The target was the FAD assembly factor SdhE from Alphaproteobacteria.

Target sequence: MPESRDQRIRRLIYRSAYTGTRETDKLLGAFAREFLPVMDDAELTAYEDMLDYGDPDIWGWTSGQVELPDDINNSALDRLIAWVRSNPAL

Starting antibody Fv, with the heavy (H:) and light (L:) chains each numbered sequentially: VH: QVQLQESGPGLVAPSQSLSITCTVSGFSLSSYIVNWVRQPPGKGLEWLGMILPNGRAEYNSALKSRLSISKDNSKSQVFLKMNSLHTDDTARYYCARDEMFVFDYWGQGTTLTVSS VL: DIVLTQSPASLSASVGETVTITCRASGNISWFFAWYQQKQGKSPQLLVYYVSDLADGVPSRFSGSGSGTQYSLKINSLQPEDFGSYYCQHTYELPVTFGGGTKLEIK

The two are predicted to dock like this:
Amino acid sequence: MPESRDQRIRRLIYRSAYTGTRETDKLLGAFAREFLPVMDDAELTAYEDMLDYGDPDIWGWTSGQVELPDDINNSALDRLIAWVRSNPAL
Amino acid sequence: QVQLQESGPGLVAPSQSLSITCTVSGFSLSSYIVNWVRQPPGKGLEWLGMILPNGRAEYNSALKSRLSISKDNSKSQVFLKMNSLHTDDTARYYCARDEMFVFDYWGQGTTLTVSS
Amino acid sequence: DIVLTQSPASLSASVGETVTITCRASGNISWFFAWYQQKQGKSPQLLVYYVSDLADGVPSRFSGSGSGTQYSLKINSLQPEDFGSYYCQHTYELPVTFGGGTKLEIK
């Protein structure tokens, strides 16, 4: 059977929460649990592509430690960064 | 076929250390999380922690200062160490495989008694 | 920590009866909810996962349901092999926690 949307969402949440460093997994896990269930297929694909950047890069960009390069264009990453900025308690 | 089997010392004195080994077969520790759970006699289940495929461990905060979870992928073994044992640590100790947020296979468990 | 409050703590029922065990979470849990059956002297066994999916080999007389903070396990037409203890569990976030258990005994 092809992967259902629910199976894809669960797989991406699992990958977000349990495959990296403690700090990045906590951040990505919280974001994924809140937002992946309401994303369409194109948004889920952008999110899956974002995960391929790797935890150190994602952490650097979302924590503000590293400036986002001009050649990185990913709508899920933009949404994650915006979410982190509007939720400083994260 | 997926199997997990715990082995440990059985009886340990207070203040000593515990080492329990979970030996797995039918799956790779490089692909699956393994969780540790304990159950005191006549009581419920308490999650102790887990070891991720990449080797990172997470712990129940109540026990974190006394726990260490590690593994050897090539031997298909996961190790639980607990220091400074109390009589309250008397329990049956289980390891369980995590398949996508589900503890789908459990070992038979091994009983630890902490007594003078 | 998400606390799971399971009720009742114990339950007596006859073969053929239908029973319901409930589990209340202190926070919302999406799909990250399971039920385990534990027979005396044995390890827990997965019964229901992702709220309502039956584990392999589990008879259709078992059903899980719920959403948000309220979850239930229903056992239709109890059989002798159904007596034992039942635990709910979440894996929504760390730490993983279990309900306090329900001991189901023969009346």

The structures and binding effects described here all came from prediction, so they are plausible estimates rather than measurements.

## Round 1: H:Arg56, H:Phe101 and L:Tyr50

With H:Arg56 to Lys, H:Phe101 to Met and L:Tyr50 to Arg, predicted binding was severely impaired. The variant had no reliable placement, so only the old contacts could be read. H:Arg56, in CDR-H2, had salt-bridged the target's Asp25 and hydrogen-bonded to its Gly20 backbone. H:Phe101, in CDR-H3, had rested against the target's Ile13, Tyr14 and Tyr18, and L:Tyr50, in CDR-L2, against its Arg10. With all three changed, no single swap could be blamed, and the starting design remained the reference.

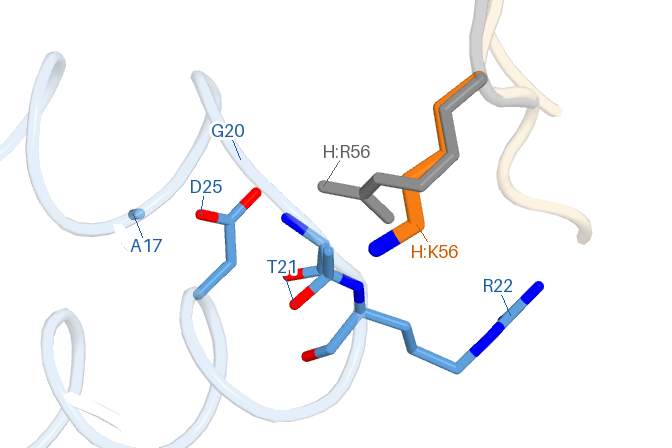
H:Arg56 to Lys, laid onto the earlier design's pose near target Gly20, Arg22 and Asp25, with the old side chain gray, the new one orange and the target's residues blue. Throughout, dashed lines are the polar contacts of just the one model drawn; the text goes by what most predictions agree on, which may be fewer bonds.

## Round 2: H:Phe101 and L:Glu93

Once H:Phe101 to Trp and L:Glu93 to Lys were made, the modelled interaction was badly undermined. Again the complex was too uncertain to interpret. Tryptophan may have been too bulky for the phenylalanine's site. Alternatively, since L:Glu93 in CDR-L3 had grazed the target's Arg33, lysine may have brought like charges together. Neither swap was kept.

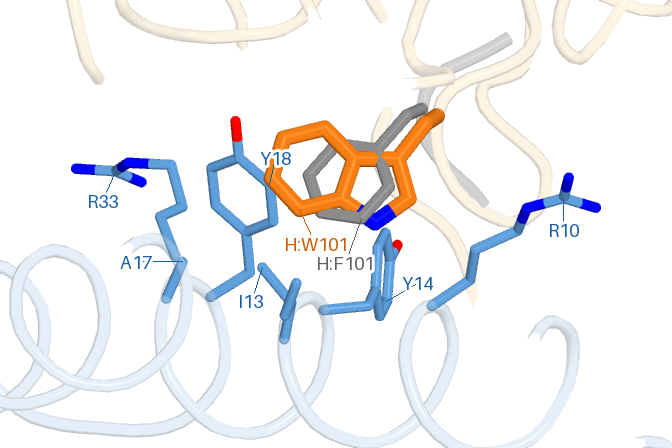
H:Phe101 to Trp, with target Ile13, Tyr14 and Tyr18.

## Round 3: H:Phe101, L:Tyr92 and L:Leu94

For H:Phe101 to Thr, L:Tyr92 to Leu and L:Leu94 to Lys, the prediction was sharply reduced binding, with no trustworthy pose. L:Tyr92 had lain against the target's Arg33 and hydrogen-bonded to it through its own backbone, while L:Leu94 had only brushed the target's Tyr18. Losing two aromatic rings plausibly removed much of the contact surface. The reference stood.

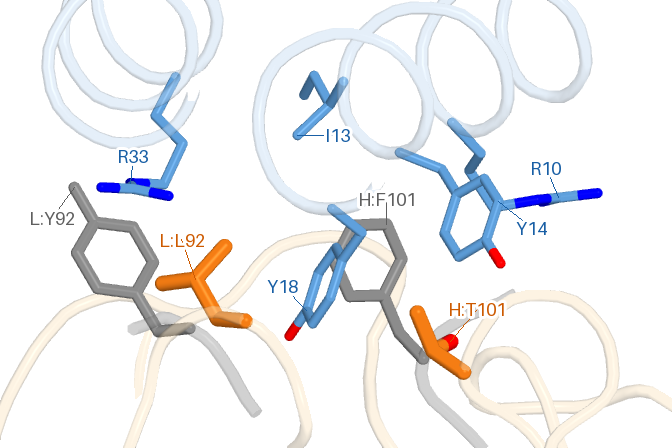
H:Phe101 to Thr and L:Tyr92 to Leu, with target Ile13, Tyr14, Tyr18 and Arg33.

## Round 4: H:Pro53 and H:Met100

The variant with H:Pro53 to Ala and H:Met100 to Glu was predicted to bind more favorably than the reference. Neither residue at H:53 made a lasting target contact. H:Glu100 lay against the target's Arg11 and Tyr14, as methionine had, and nearby H:Asp98 gained a hydrogen bond to Tyr14. An acid beside Arg11 made electrostatic sense, although no salt bridge appeared, and removing the proline might also have relaxed CDR-H2. Both swaps entered the reference.

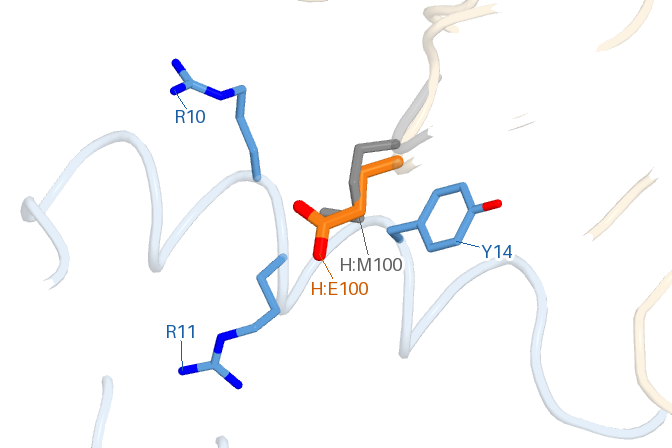
H:Met100 to Glu, with target Arg10, Arg11 and Tyr14.

## Round 5: L:Val96

L:Val96 to Ile came out of the prediction as probably tighter than the reference. Neither side chain at this CDR-L3 position steadily touched the target, and the only change was that L:Trp31 lost a contact with the target's Asp6. The contacts did not explain the gain, though the extra carbon may have improved packing within the antibody. The swap was carried forward.

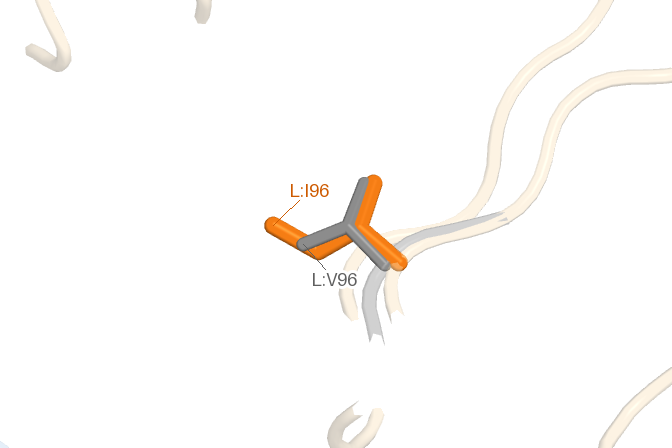
L:Val96 to Ile, with no target residue close enough to be drawn.

## Round 6: L:Tyr50

One would have expected the L:Tyr50 to Trp variant to bind more weakly than the reference. Tryptophan still lay against the target's Arg10, and L:Trp31 regained its contact with the target's Asp6. Both rings can pair well with arginine, so the contacts offered no clear cause; perhaps the larger one fitted less comfortably. Tyrosine stayed.

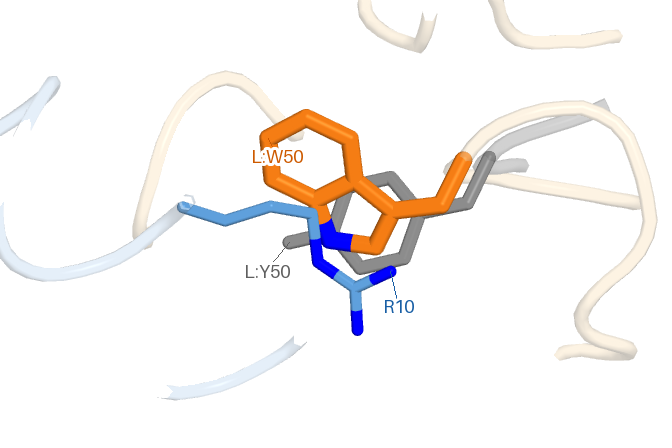
L:Tyr50 to Trp, with target Arg10.

## Round 7: H:Leu52 and H:Glu100

Under H:Leu52 to Arg and H:Glu100 to Ser, computed binding fell steeply, and the antibody could not be placed with confidence. H:Leu52 had given the target's Tyr18 a nonpolar surface, where a long, charged side chain was probably unwelcome. Serine, meanwhile, had neither the reach nor the charge of glutamate beside the target's Arg11. Both swaps were dropped.

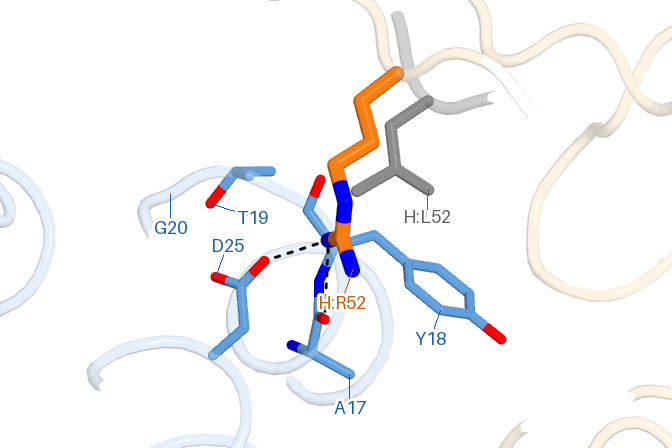
H:Leu52 to Arg, with target Tyr18, Thr19 and Gly20.

## Round 8: H:Phe101 and L:Tyr50

After H:Phe101 to Met and L:Tyr50 to Trp, the predicted interaction was greatly weakened. This time the pose was readable. Methionine still reached the target's Tyr14 and Tyr18 but missed Ile13. H:Asp98 lost its hydrogen bond and packing with Tyr14, and H:Asn54 its bond to the target's Thr19 backbone. L:Trp50 stayed against the target's Arg10, joined by L:Phe32.

The tryptophan alone had cost less in round 6, which implicated the methionine. Presumably a rigid phenyl ring filled this site better than a flexible chain. The reference was unchanged.

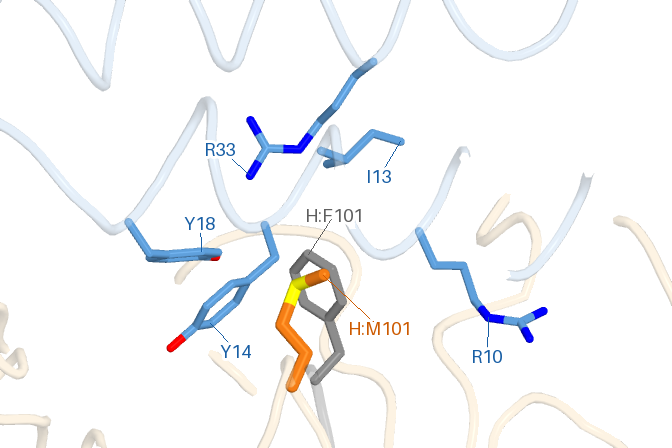
H:Phe101 to Met, with target Ile13, Tyr14 and Tyr18.

## Round 9: H:Leu52, H:Glu99 and H:Phe101

The call on H:Leu52 to Ser, H:Glu99 to Tyr and H:Phe101 to Pro was a large predicted loss of binding. No dependable complex emerged. H:Glu99 had only skimmed the target's Tyr14, but the other two swaps each took a hydrophobic partner from its Tyr18, and proline could also have distorted CDR-H3. None was retained.

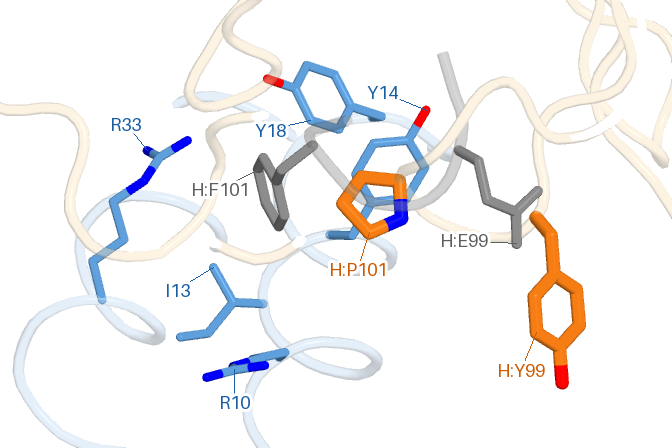
H:Phe101 to Pro and H:Glu99 to Tyr, with target Ile13, Tyr14 and Tyr18.

## Round 10: H:Met50 and H:Leu52

The variant with H:Met50 to Arg and H:Leu52 to Ala was computed to bind far less favorably than the reference, and its position was unresolved. Both original side chains had pressed against the target's Tyr18. Charging one and truncating the other probably spoiled the nonpolar seat for that ring, so the originals stayed.

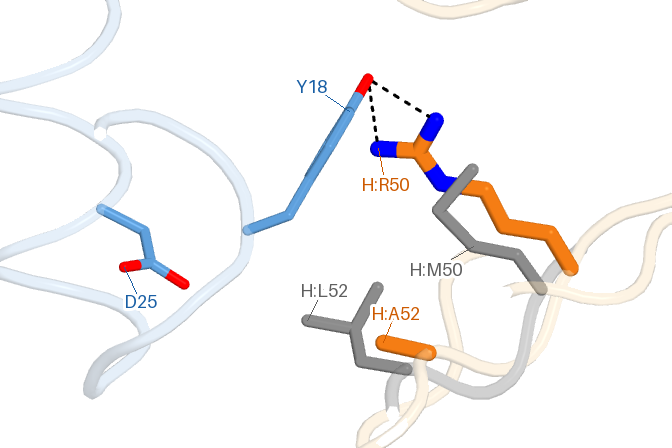
H:Met50 to Arg and H:Leu52 to Ala, with target Tyr18 and Asp25.

## Round 11: H:Arg56, H:Phe101 and L:Tyr50

The combination of H:Arg56 to Tyr, H:Phe101 to Leu and L:Tyr50 to Phe was predicted to be much looser than the reference, with no settled pose. H:Arg56 had stretched along the target's Thr21, Arg22 and Asp25, its salt bridge to Asp25 perhaps offsetting the like charge of Arg22. Tyrosine could not form that bridge. The other swaps removed a ring and a hydroxyl, so the cause remained ambiguous. All were discarded.

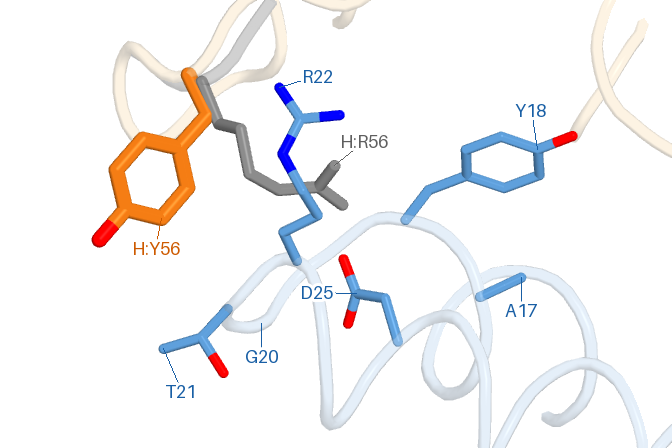
H:Arg56 to Tyr, with target Gly20, Thr21, Arg22 and Asp25.

## Round 12: H:Asn54 and H:Arg56

With H:Asn54 to Asp and H:Arg56 to Leu, the variant was expected to bind far more weakly, and its placement was again uncertain. H:Asn54 had hydrogen-bonded to the target's backbone at Thr19 and Gly20, and H:Arg56 at Gly20. Neither new side chain would normally donate a hydrogen bond, and leucine could not pair with the target's Asp25, so the hold on this loop was probably lost. The reference stood.

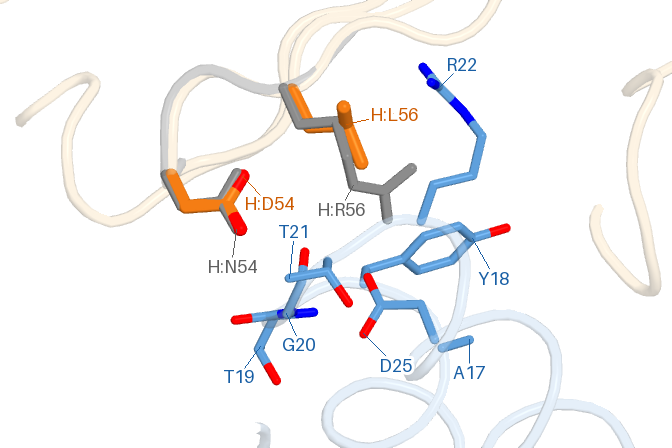
H:Arg56 to Leu and H:Asn54 to Asp, laid onto the earlier design's pose, with target Thr19, Gly20 and Asp25.

## Round 13: H:Glu99

Under H:Glu99 to Asp, predicted binding was impaired. The shorter acid lost glutamate's marginal contact with the target's Tyr14, and neighboring H:Asp98 no longer packed against that ring, although L:Trp31 picked up the target's Asp6. Since the charge was unchanged, a subtle shift in CDR-H3 seemed the likelier cause. Glutamate was kept.

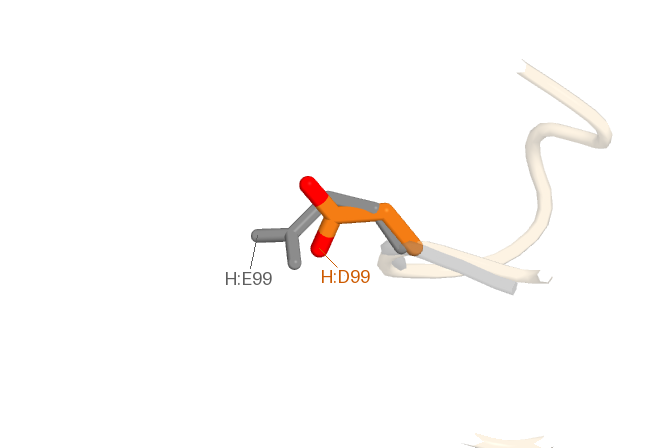
H:Glu99 to Asp, with no target residue close enough to be drawn.

## Round 14: H:Phe103, L:Val51 and L:Leu94

Once H:Phe103 to Trp, L:Val51 to Ala and L:Leu94 to Gly were made, the modelled interaction was strengthened. H:103 and L:51 had no persistent target contact before or after, and glycine gave up leucine's light touch on the target's Tyr18. No new contact accounted for the gain. The loops may have settled better, but no swap could be credited individually. All three entered the reference.

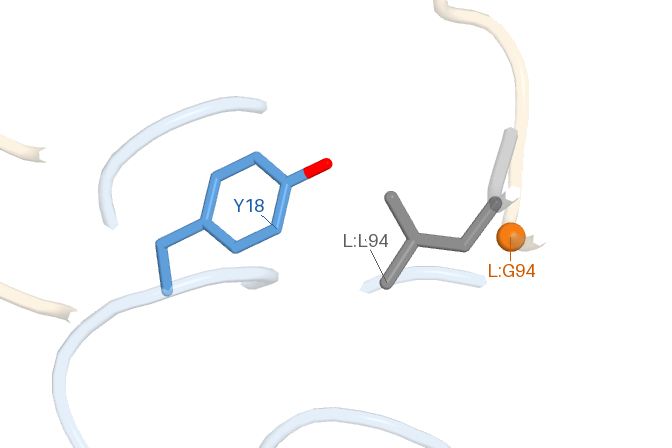
L:Leu94 to Gly, with target Tyr18.

## Round 15: H:Ala57

For H:Ala57 to Tyr, the prediction was reduced binding. The backbone at H:57 hydrogen-bonded to the target's Arg22 either way, so the ring added no contact of its own. H:Arg56 gained a bond to the target's Ala17 backbone, but H:Asn54 lost its bond to Thr19 and H:Asp98 its packing against Tyr14. The added bulk may have nudged the interface out of register. Alanine stayed.

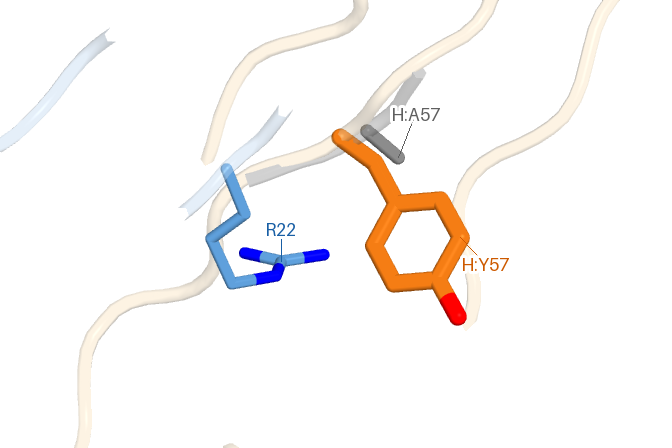
H:Ala57 to Tyr, with target Arg22.

## Round 16: H:Leu52, H:Glu100 and L:Gly94

The variant with H:Leu52 to Val, H:Glu100 to Leu and L:Gly94 to Thr was predicted to bind less favorably than the reference. Valine still met the target's Tyr18 and threonine grazed it, while H:Leu100 kept Tyr14 but lost Arg11. H:Asp98 lost its hydrogen bond and packing with Tyr14, and H:Glu58 its salt bridge to the target's Arg22. A new bond from H:Arg56 to the target's Ala17 backbone apparently did not compensate. The swaps, whose separate effects were unknown, were dropped.

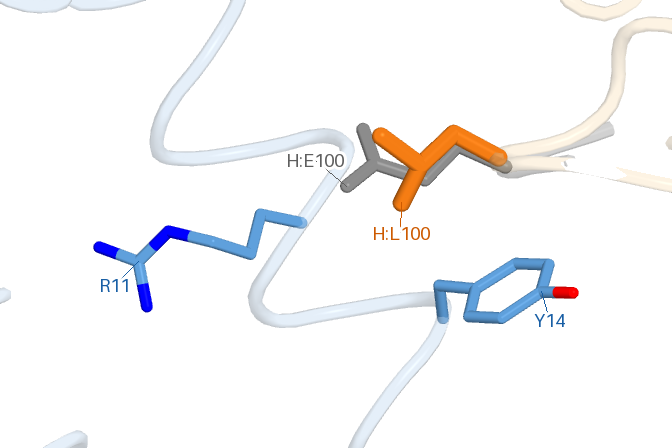
H:Glu100 to Leu, with target Arg11 and Tyr14.

## What the predictions favored

The best design overall came from round 14 and carried H:Pro53 to Ala, H:Met100 to Glu, H:Phe103 to Trp, L:Val51 to Ala, L:Leu94 to Gly and L:Val96 to Ile. It was predicted to bind far better than the start, with a confidently modelled interface.

Final sequence: VH: QVQLQESGPGLVAPSQSLSITCTVSGFSLSSYIVNWVRQPPGKGLEWLGMILANGRAEYNSALKSRLSISKDNSKSQVFLKMNSLHTDDTARYYCARDEEFVWDYWGQGTTLTVSS VL: DIVLTQSPASLSASVGETVTITCRASGNISWFFAWYQQKQGKSPQLLVYYASDLADGVPSRFSGSGSGTQYSLKINSLQPEDFGSYYCQHTYEGPITFGGGTKLEIK

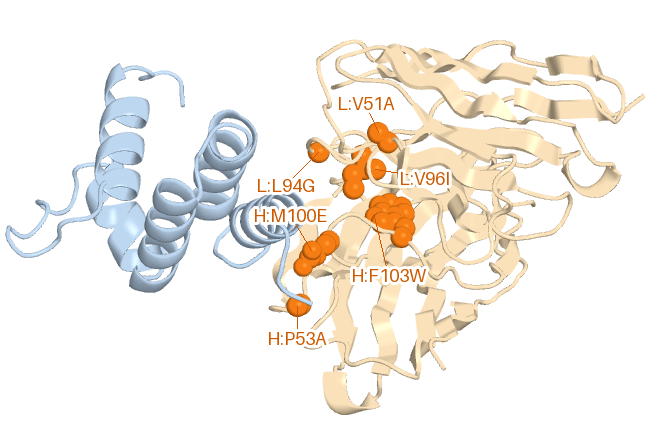
The whole final complex, with the target pale blue, the binder pale orange and side chains that differ from the start as orange spheres.

The predictions favored a hydrophobic center against the target's helical Ile13, Tyr14 and Tyr18, supplied by H:Phe101, H:Ile33, H:Met50 and H:Leu52. The target's Thr19 and Gly20 backbone suited hydrogen-bonding side chains, H:Asn54 and H:Arg56, with the arginine also bridging to Asp25. Acids sat well at H:58 opposite the target's Arg22, at H:100 beside Arg11, and at H:98 against Tyr14. Light-chain aromatics, L:Trp31, L:Phe32, L:Tyr50 and L:Tyr92, covered the target's Arg10, Ile13 and Arg33.

The changes to avoid, though mostly tested in combination, were replacing H:Phe101 or H:Arg56 and putting charged or very small residues at H:50 or H:52. Single swaps also argued against larger side chains at L:50 and H:57 and a shorter acid at H:99. The predicted gains came with the central contacts left intact, an acid placed at H:100, and changes at positions that made little or no contact with the target.